# Mutating a nanobody against GroES

This site on the co-chaperonin GroES mixes hydrophobic side chains with lysines and glutamates, across a surface of strands and loops. Covering hydrophobic groups is usually favorable, but stripping water from a charge is costly unless something replaces it. A binder has to manage both on the same face.

Target sequence: MSFKPLHDRIAIKPIENEEKTKGGIIIPDTAKEKPMQGEIVAVGNGVLNKNGEIYPLELKVGDKVLYGKWAGTEIEIKGEKLIVMKESDVFGIIN

Starting nanobody: DVQLQASGGGSVQAGGSLRLSCVASQNIDIFFLMGWYRQVPGSQRERVALITIGGIDYAGSVEGRFTISRDNAKNSIYLQMNNLKPEDSAVYYCRALNSGDYWGQGTQVTVSS

The predicted pose of the binder on its target:
Amino acid sequence: MSFKPLHDRIAIKPIENEEKTKGGIIIPDTAKEKPMQGEIVAVGNGVLNKNGEIYPLELKVGDKVLYGKWAGTEIEIKGEKLIVMKESDVFGIIN
Amino acid sequence: DVQLQASGGGSVQAGGSLRLSCVASQNIDIFFLMGWYRQVPGSQRERVALITIGGIDYAGSVEGRFTISRDNAKNSIYLQMNNLKPEDSAVYYCRALNSGDYWGQGTQVTVSS
């Protein structure tokens, strides 16, 4: 099954970034919106600008990104979870 | 677990061609993304060409010169590299990604001017 995001949408594979304290206790999250980490596995072609030209996304396949826990829509492809969101929902690229 | 075996590197003159192969130890239809990265010493690995669930993706520097393809029956992907330039010299790595993140050992490509 293939999936090509349209316009300025992307598909992200979530990366688990839970850290546990010694002994398996989950570190308390004191922030209400803890960011999630993921890798981009598909990108849309971009959006049409005023001149009729496609303005491509800044994000590229392979970028590792931070995004909000509630951003986007979960889909299942090849039995595994992906998240679809707009480029503007991504907080930033991490190296 | 998945193992990737890359091969096909070598030395060529500028303007020449090479074809890289990557064989997976199991069915490659399970991956969201499979393809090639390259690395020059002292730099980060950079994307070259990927087959993804969204289609084929090329870095701008190789578009029109490199072609990625796959053969599901042989659990393999290939990178046909034409019109090679000295700046294409690097170690090329095969990668496959689903819930796991798998890398092959590199194969050296050297393009002399």

The structures and binding changes here all come from a computational model, and none is measured. Numbering is sequential along each chain, without an antibody numbering scheme. Each mutant is built on and compared with the working design, which changes only when a mutant is predicted to beat it. All mutations are in the binder.

## F32R

F32, in CDR1, lies against target K13, V41, I77, K78, E80 and L82. Seemingly, the F32R mutant's predicted affinity is far lower than the working design's. The model cannot place it reliably. Arginine probably substitutes poorly for a ring among hydrophobic groups, and it brings positive charge toward the target's lysines.

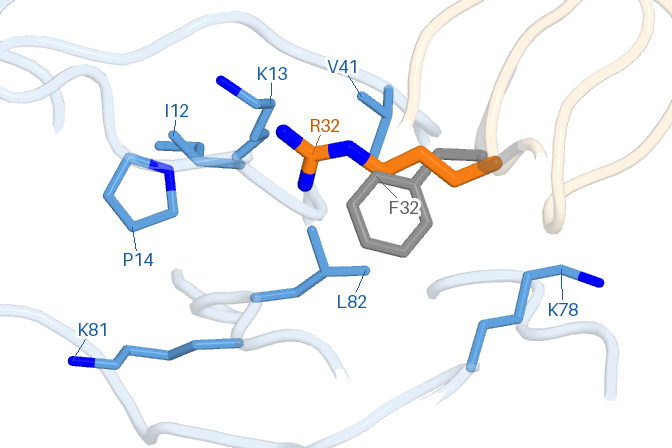
F32R overlaid on the earlier pose near target K13, V41, K78 and L82, with the old side chain gray, the new one orange and target residues blue. These views use one predicted model apiece and draw its polar contacts as dashes; the text counts only contacts that most of the models share.

## I53V

I53, in CDR2, touches target V41 and makes a backbone-to-backbone hydrogen bond with target F3. With I53V, predicted binding holds steady. Valine keeps the bond and loses the V41 contact, while binder N98 picks up target E80. Isoleucine's extra carbon appears to matter little in this pose, and I53 stays.

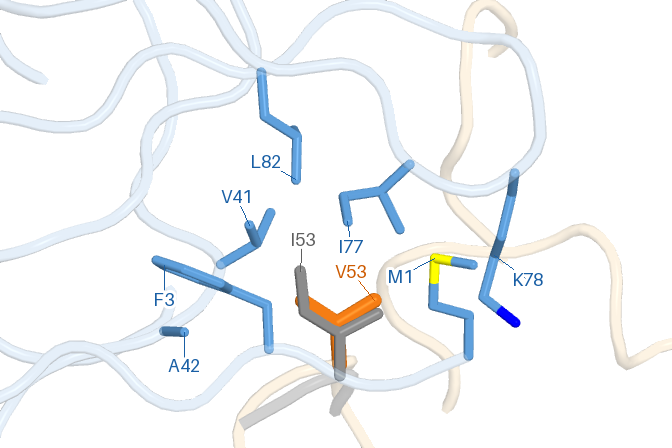
I53V beside target F3, V41, A42 and I77.

## S99D

S99, in CDR3, hydrogen-bonds to target E80 through both backbone and side chain. The modelled effect of S99D is a hold neither tighter nor looser. Aspartate loses the side-chain bond and puts a negative charge near E80, but its backbone now bonds to target K13 as well as E80. These effects may cancel, and S99 stays.

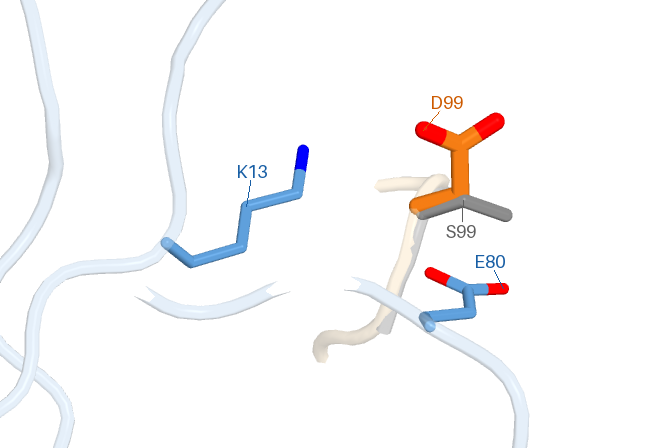
S99D with target K13 and E80.

## F31Q

F31, in CDR1, only grazes target K78. Compared with the working design, the binder carrying F31Q shows a predicted loss of affinity. Glutamine finds no lasting partner, and its neighbors suffer: binder D29 loses its bond to K78, and binder F32 loses I77 and K78. The F31 ring may help by holding the loop in shape.

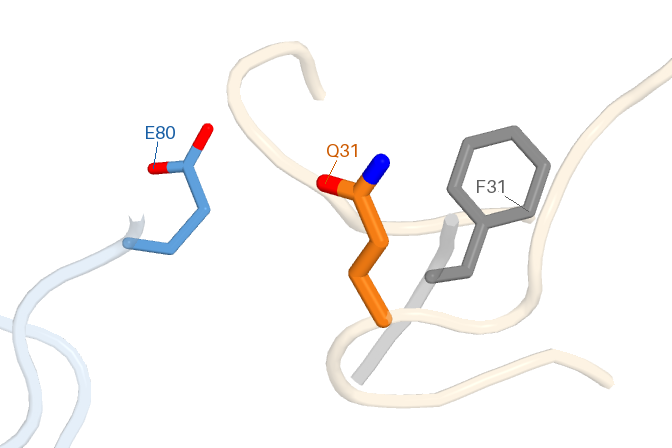
F31Q with target E80.

## D29W

D29, also in CDR1, hydrogen-bonds to target K78 through its backbone. As far as predicted binding goes, D29W is strongly detrimental, and no dependable complex emerges. Tryptophan could in principle make the same backbone bond, so that contact does not explain the result. Its bulk may disturb the loop.

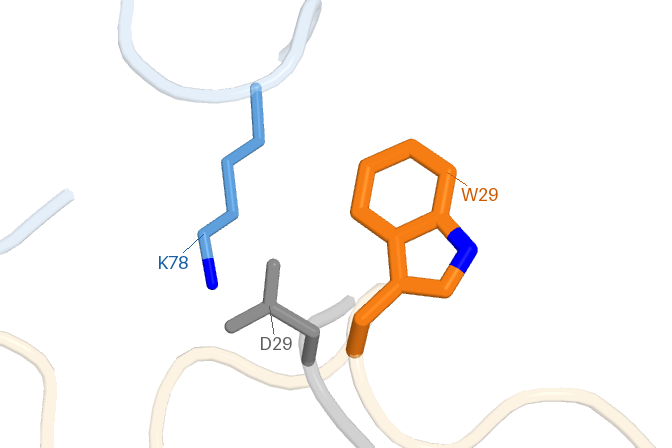
D29W with target K78.

## D29E+I30F+F32K+S99L

Binder D29 bonds to target K78 and binder I30 brushes it. F32 covers the patch around target V41, I77 and L82, while S99 bonds to target E80. Computed binding strength for this mutant seems far lower than for the working design, and its placement is uncertain. F32K resembles F32R in replacing the ring with a cation, but the blame cannot be assigned among four mutations.

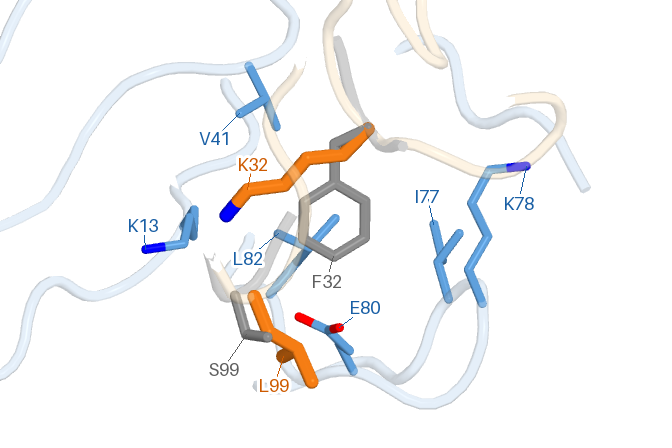
F32K and S99L overlaid on the earlier pose, near target K13, V41, I77, E80 and L82.

## G54Q

G54, in CDR2, makes only glancing contact with target F3, K4 and A42. The G54Q mutant's predicted affinity is much lower than the working design's. The model finds no convincing way to dock it. A polar amide may be a poor match for the largely hydrophobic surface nearby.

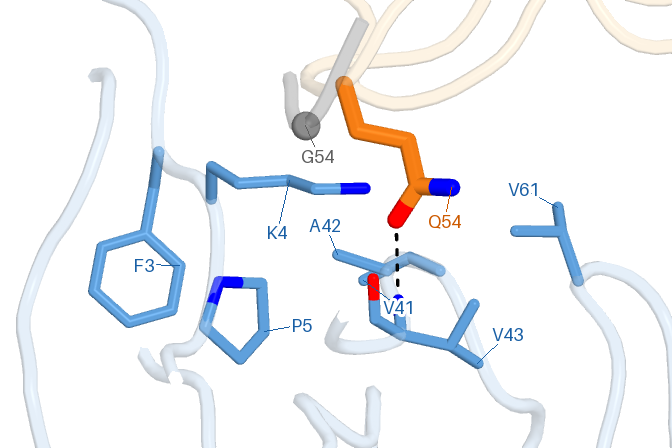
G54Q near target F3, K4, V41 and A42.

## T52W

T52, in CDR2, hydrogen-bonds to the backbone of target V41. With T52W, predicted binding weakens sharply, and the binder has no well-defined position. Tryptophan removes the hydroxyl and adds a large ring system where the binder approaches the target's main chain, so lost bonding and crowding are both plausible.

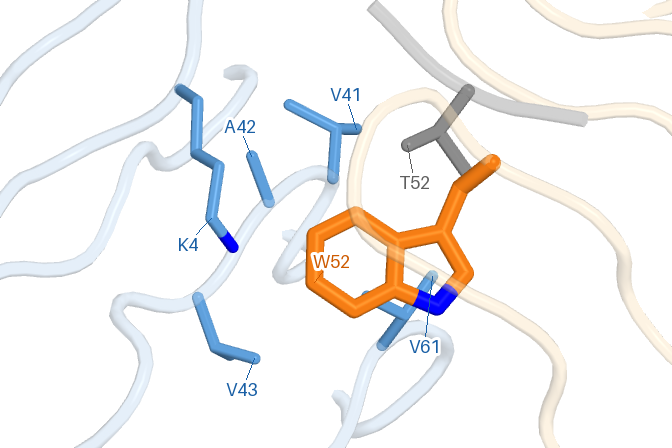
T52W near target V41, A42, V43 and V61.

## F32K+L33Q+T52S+S99L

F32 covers the hydrophobic patch, and its neighbor L33 skims target I40 and V61. T52 bonds to the target's V41 backbone, and S99 to target E80. The modelled effect of the four mutations is a far looser hold, with no trustworthy arrangement of the chains. Losing the ring is again a suspect, though F32K and S99L have appeared together both times. T52S keeps a hydroxyl and cannot be judged separately.

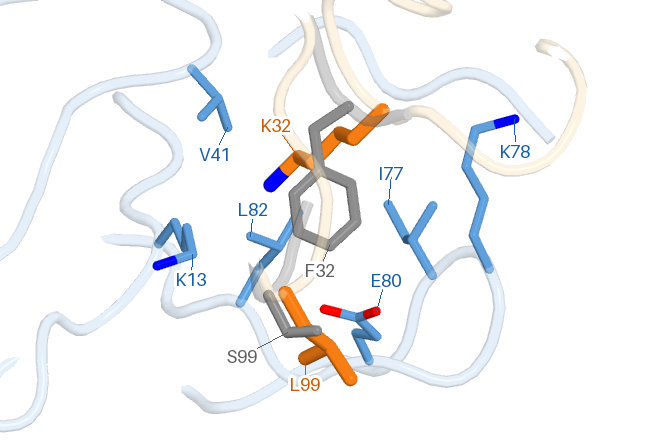
F32K and S99L from this mutant, superimposed on the earlier pose by target K13, V41, E80 and L82.

## F32Y+I53M+G54L+D101T

F32 occupies the patch around target V41, I77 and L82. I53 touches V41 and bonds to the target's F3 backbone, G54 grazes F3, K4 and A42, and D101 in CDR3 sits near the like charge of target E39. Compared with the working design, this mutant shows a predicted gain in affinity, and all four mutations are carried forward.

The binder shifts on the target. L54 now nestles against target F3, V41, A42, I77 and L82, M53 lies against E80 and L82, and Y32 keeps only K13. T101 has no persistent contact, but the acid near E39 is gone. Binder T52 gains contact with V41, binder L97 meets E39, and binder R95 bonds to the target's G62 backbone. The bonds from binder D29 and S99 are lost.

CDR2 has in effect taken over the hydrophobic patch from CDR1. That, with less charge repulsion, could explain the gain, although no mutation is isolated. Since leucine fits at 54, size alone probably does not explain G54Q.

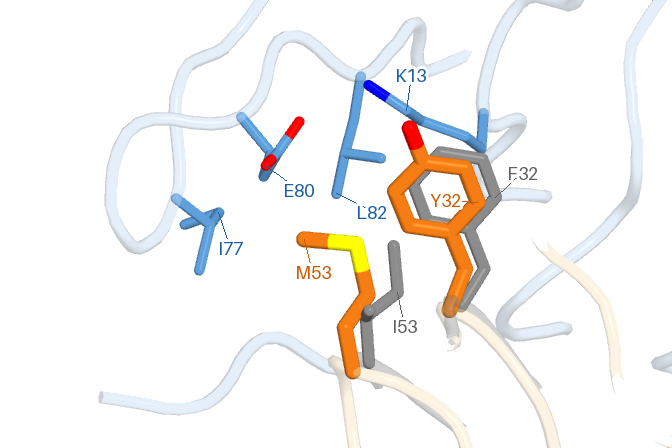
I53M and F32Y near target K13, I77, E80 and L82, with the old binder overlaid on the new pose.

## Y32G+L50Q+L54A+L97F

Y32 rests on target K13, L50 on V61 and L97 on E39, while L54 fills the hydrophobic patch. For predicted binding, this combination is highly detrimental, and the model settles on no clear complex. Y32G, L50Q and L54A all remove hydrophobic surface, which may be the cause, but L97F could contribute too.

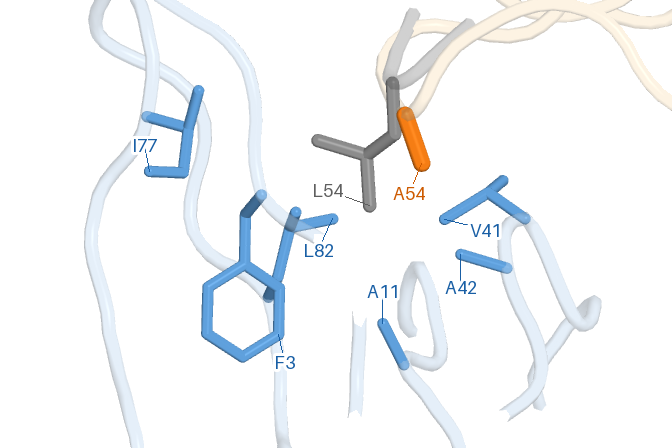
L54A overlaid on the earlier pose among target F3, V41, A42, I77 and L82.

## Y32N+L33N+L54M+L97I

Y32 contacts target K13, and L33 lightly touches E39, I40, V61 and G62. L54 sits in the patch and L97 against E39. Computed binding strength for this mutant seems far below the working design's, and its docking is unreliable. L54M and L97I are fairly conservative, which casts suspicion on the two asparagines in CDR1, though a change of shape can also spoil a close fit.

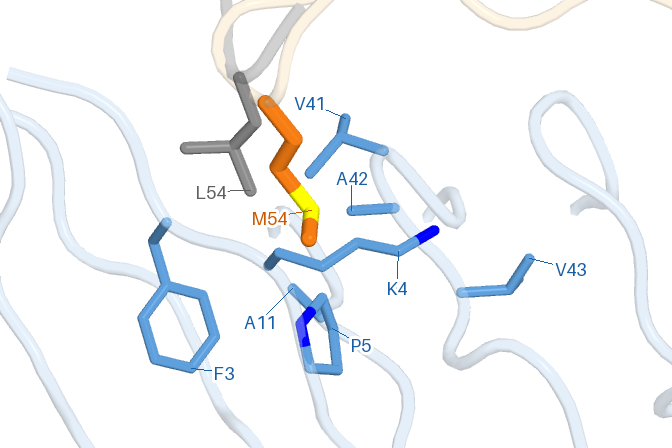
L54M overlaid on the earlier pose near target F3, A11, V41 and A42.

## L97S

L97, in CDR3, presses against target E39. The L97S mutant's predicted affinity is higher than the working design's, and the mutation is kept. Serine hydrogen-bonds to E39. Binder Y32 now bonds to E39 too, and lies against both it and V41.

Leucine can cover a carboxylate but offers nothing in place of its water. Serine supplies a donor, and its small size probably lets the tyrosine reach in with another.

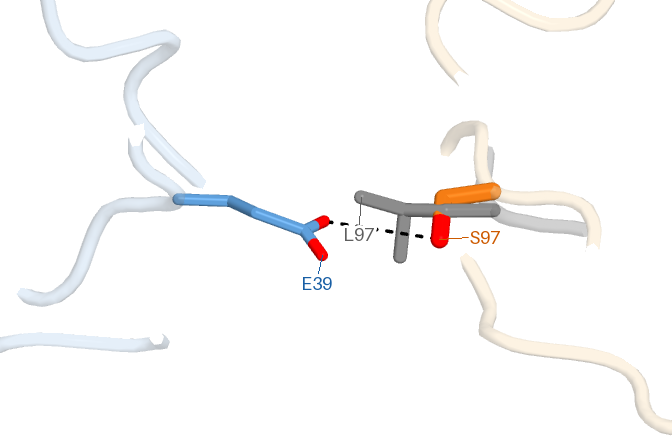
L97S with target E39.

## D29S

Since the pose shifted, binder D29 has had no lasting contact with the target. With D29S, predicted binding is essentially unchanged, and D29 stays. Serine makes no regular contact either, so a small swap here appears to be tolerated. D29W was both bulkier and made on a design in which this residue met the target.

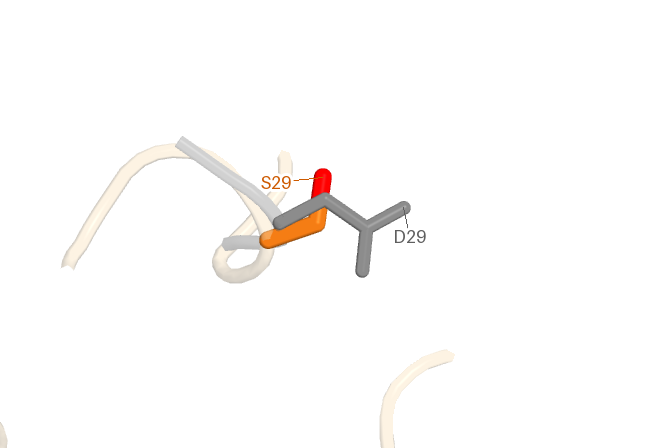
D29S, with no target residue close enough to draw.

## L33I+M53E+L54V+T101W

In the working design, L33 now contacts target E39, and M53 lies along I77, E80 and L82. L54 fills the patch, and T101 hydrogen-bonds to target K64. The modelled effect of these mutations is a much looser hold.

The mutant still docks, with several new contacts. I33 adds target V41, E53 forms a salt bridge with K13, V54 makes a backbone bond with F3, and W101 lies against E39 and K64. However, E53 gives up I77 and L82 and sits near the like charge of E80, while V54 misses A42 and L82. The K64 hydrogen bond disappears, as do binder Y32's bond to E39 and contact with V41. The new contacts apparently cannot repay these combined losses.

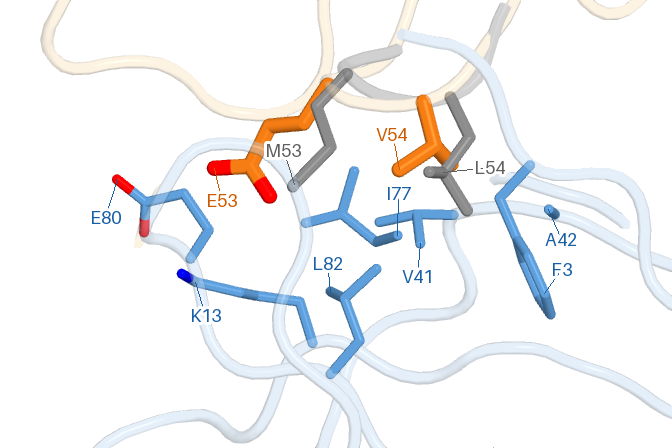
L54V and M53E among target F3, K13, V41, I77, E80 and L82.

## Y32D+T52N+D57K+S97D

Y32 and S97 both hydrogen-bond to target E39, T52 bonds to the target's V41 backbone, and D57 in CDR2 touches target V61. Compared with the working design, this mutant shows a large predicted loss of affinity, with no credible binding mode. Replacing E39's hydroxyl partners with carboxylates would be expected to repel it, although T52N and D57K may share the blame.

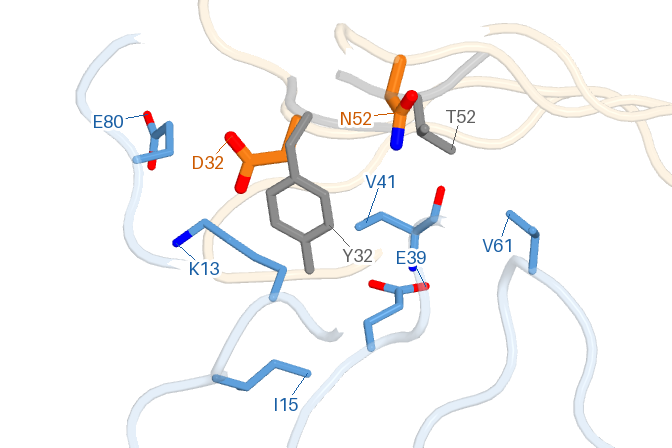
Y32D and T52N overlaid on the earlier pose near target K13, E39, V41 and V61.

## R95K

R95, at the base of CDR3, forms a salt bridge with target E39 and bonds to the G62 backbone, but lies close to the positive charge of target K64. As far as predicted binding goes, R95K is beneficial, and it joins the working design. Lysine keeps both favorable interactions and loses the close approach to K64. Its compact charged group probably serves E39 with less repulsion than the broad guanidinium.

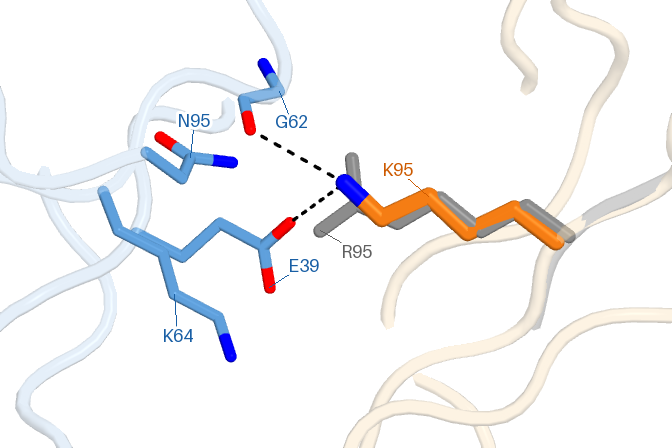
R95K with target E39, G62 and K64.

## Y32A

Y32 lies against target K13, E39 and V41 and hydrogen-bonds to E39. Computed binding strength for Y32A seems lower than for the working design, so tyrosine stays. Alanine retains only the K13 contact. The tyrosine evidently contributes, though this mutant cannot separate ring from hydroxyl. The complex survives, perhaps because CDR2 now holds the hydrophobic patch.

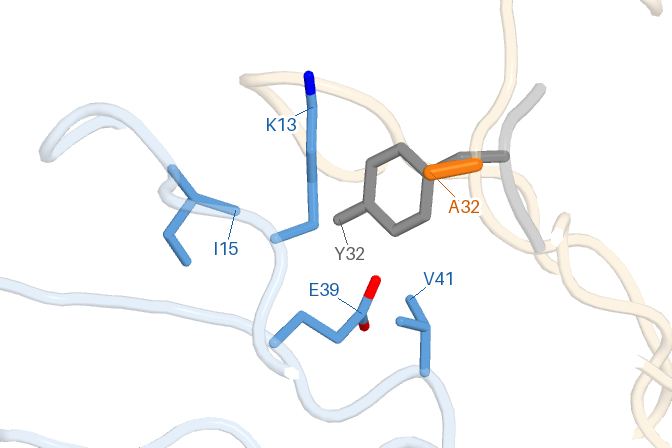
Y32A with target K13, I15, E39 and V41.

## L33R

L33 sits against target E39. The L33R mutant's predicted affinity is far lower than the working design's, and the model cannot position it with any certainty. Arginine beside glutamate looks attractive, but E39 already has binder Y32, K95 and S97 as partners. Another long cation may crowd them and repel K95.

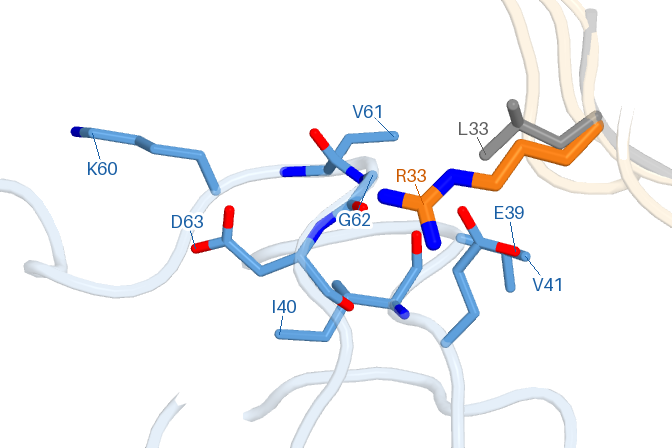
L33R overlaid on the earlier pose near target E39, I40, V61 and G62.

## The resulting design

The best design carries F32Y+I53M+G54L+R95K+L97S+D101T. It is predicted to bind far more strongly than the starting nanobody, and the model is confident in its interface.

Final sequence: DVQLQASGGGSVQAGGSLRLSCVASQNIDIFYLMGWYRQVPGSQRERVALITMLGIDYAGSVEGRFTISRDNAKNSIYLQMNNLKPEDSAVYYCKASNSGTYWGQGTQVTVSS

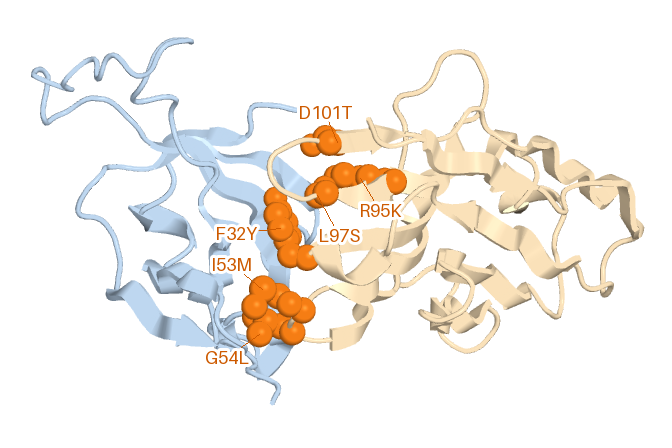
The whole final complex, with the target pale blue, the binder pale orange and side chains that differ from the start as orange spheres.

## What this site wants

The predictions favor hydrophobic side chains over the target's F3, V41, A42, I77 and L82. Binder L54 covers this patch with M53 beside it, though their benefit is seen only as part of a combination. Nearby, a small hydroxyl-bearing residue at binder position 52 bonds to the V41 backbone, while binder L50 and D57 rest on target V61.

Around target E39, the predictions favor well-fitted polar partners: tyrosine at binder position 32, serine at 97 and lysine at 95, which also reaches the G62 backbone. Binder L33 lies alongside, and the neutral T101 bonds to target K64.

The predictions argue against putting charges or amides over the hydrophobic patch, tryptophan at 29 or 52, glutamine at 31 and arginine at 33. They also suggest keeping acids away from E39 and cations clear of K64. Before adding a salt bridge here, check what the new side chain displaces and which like charges it approaches.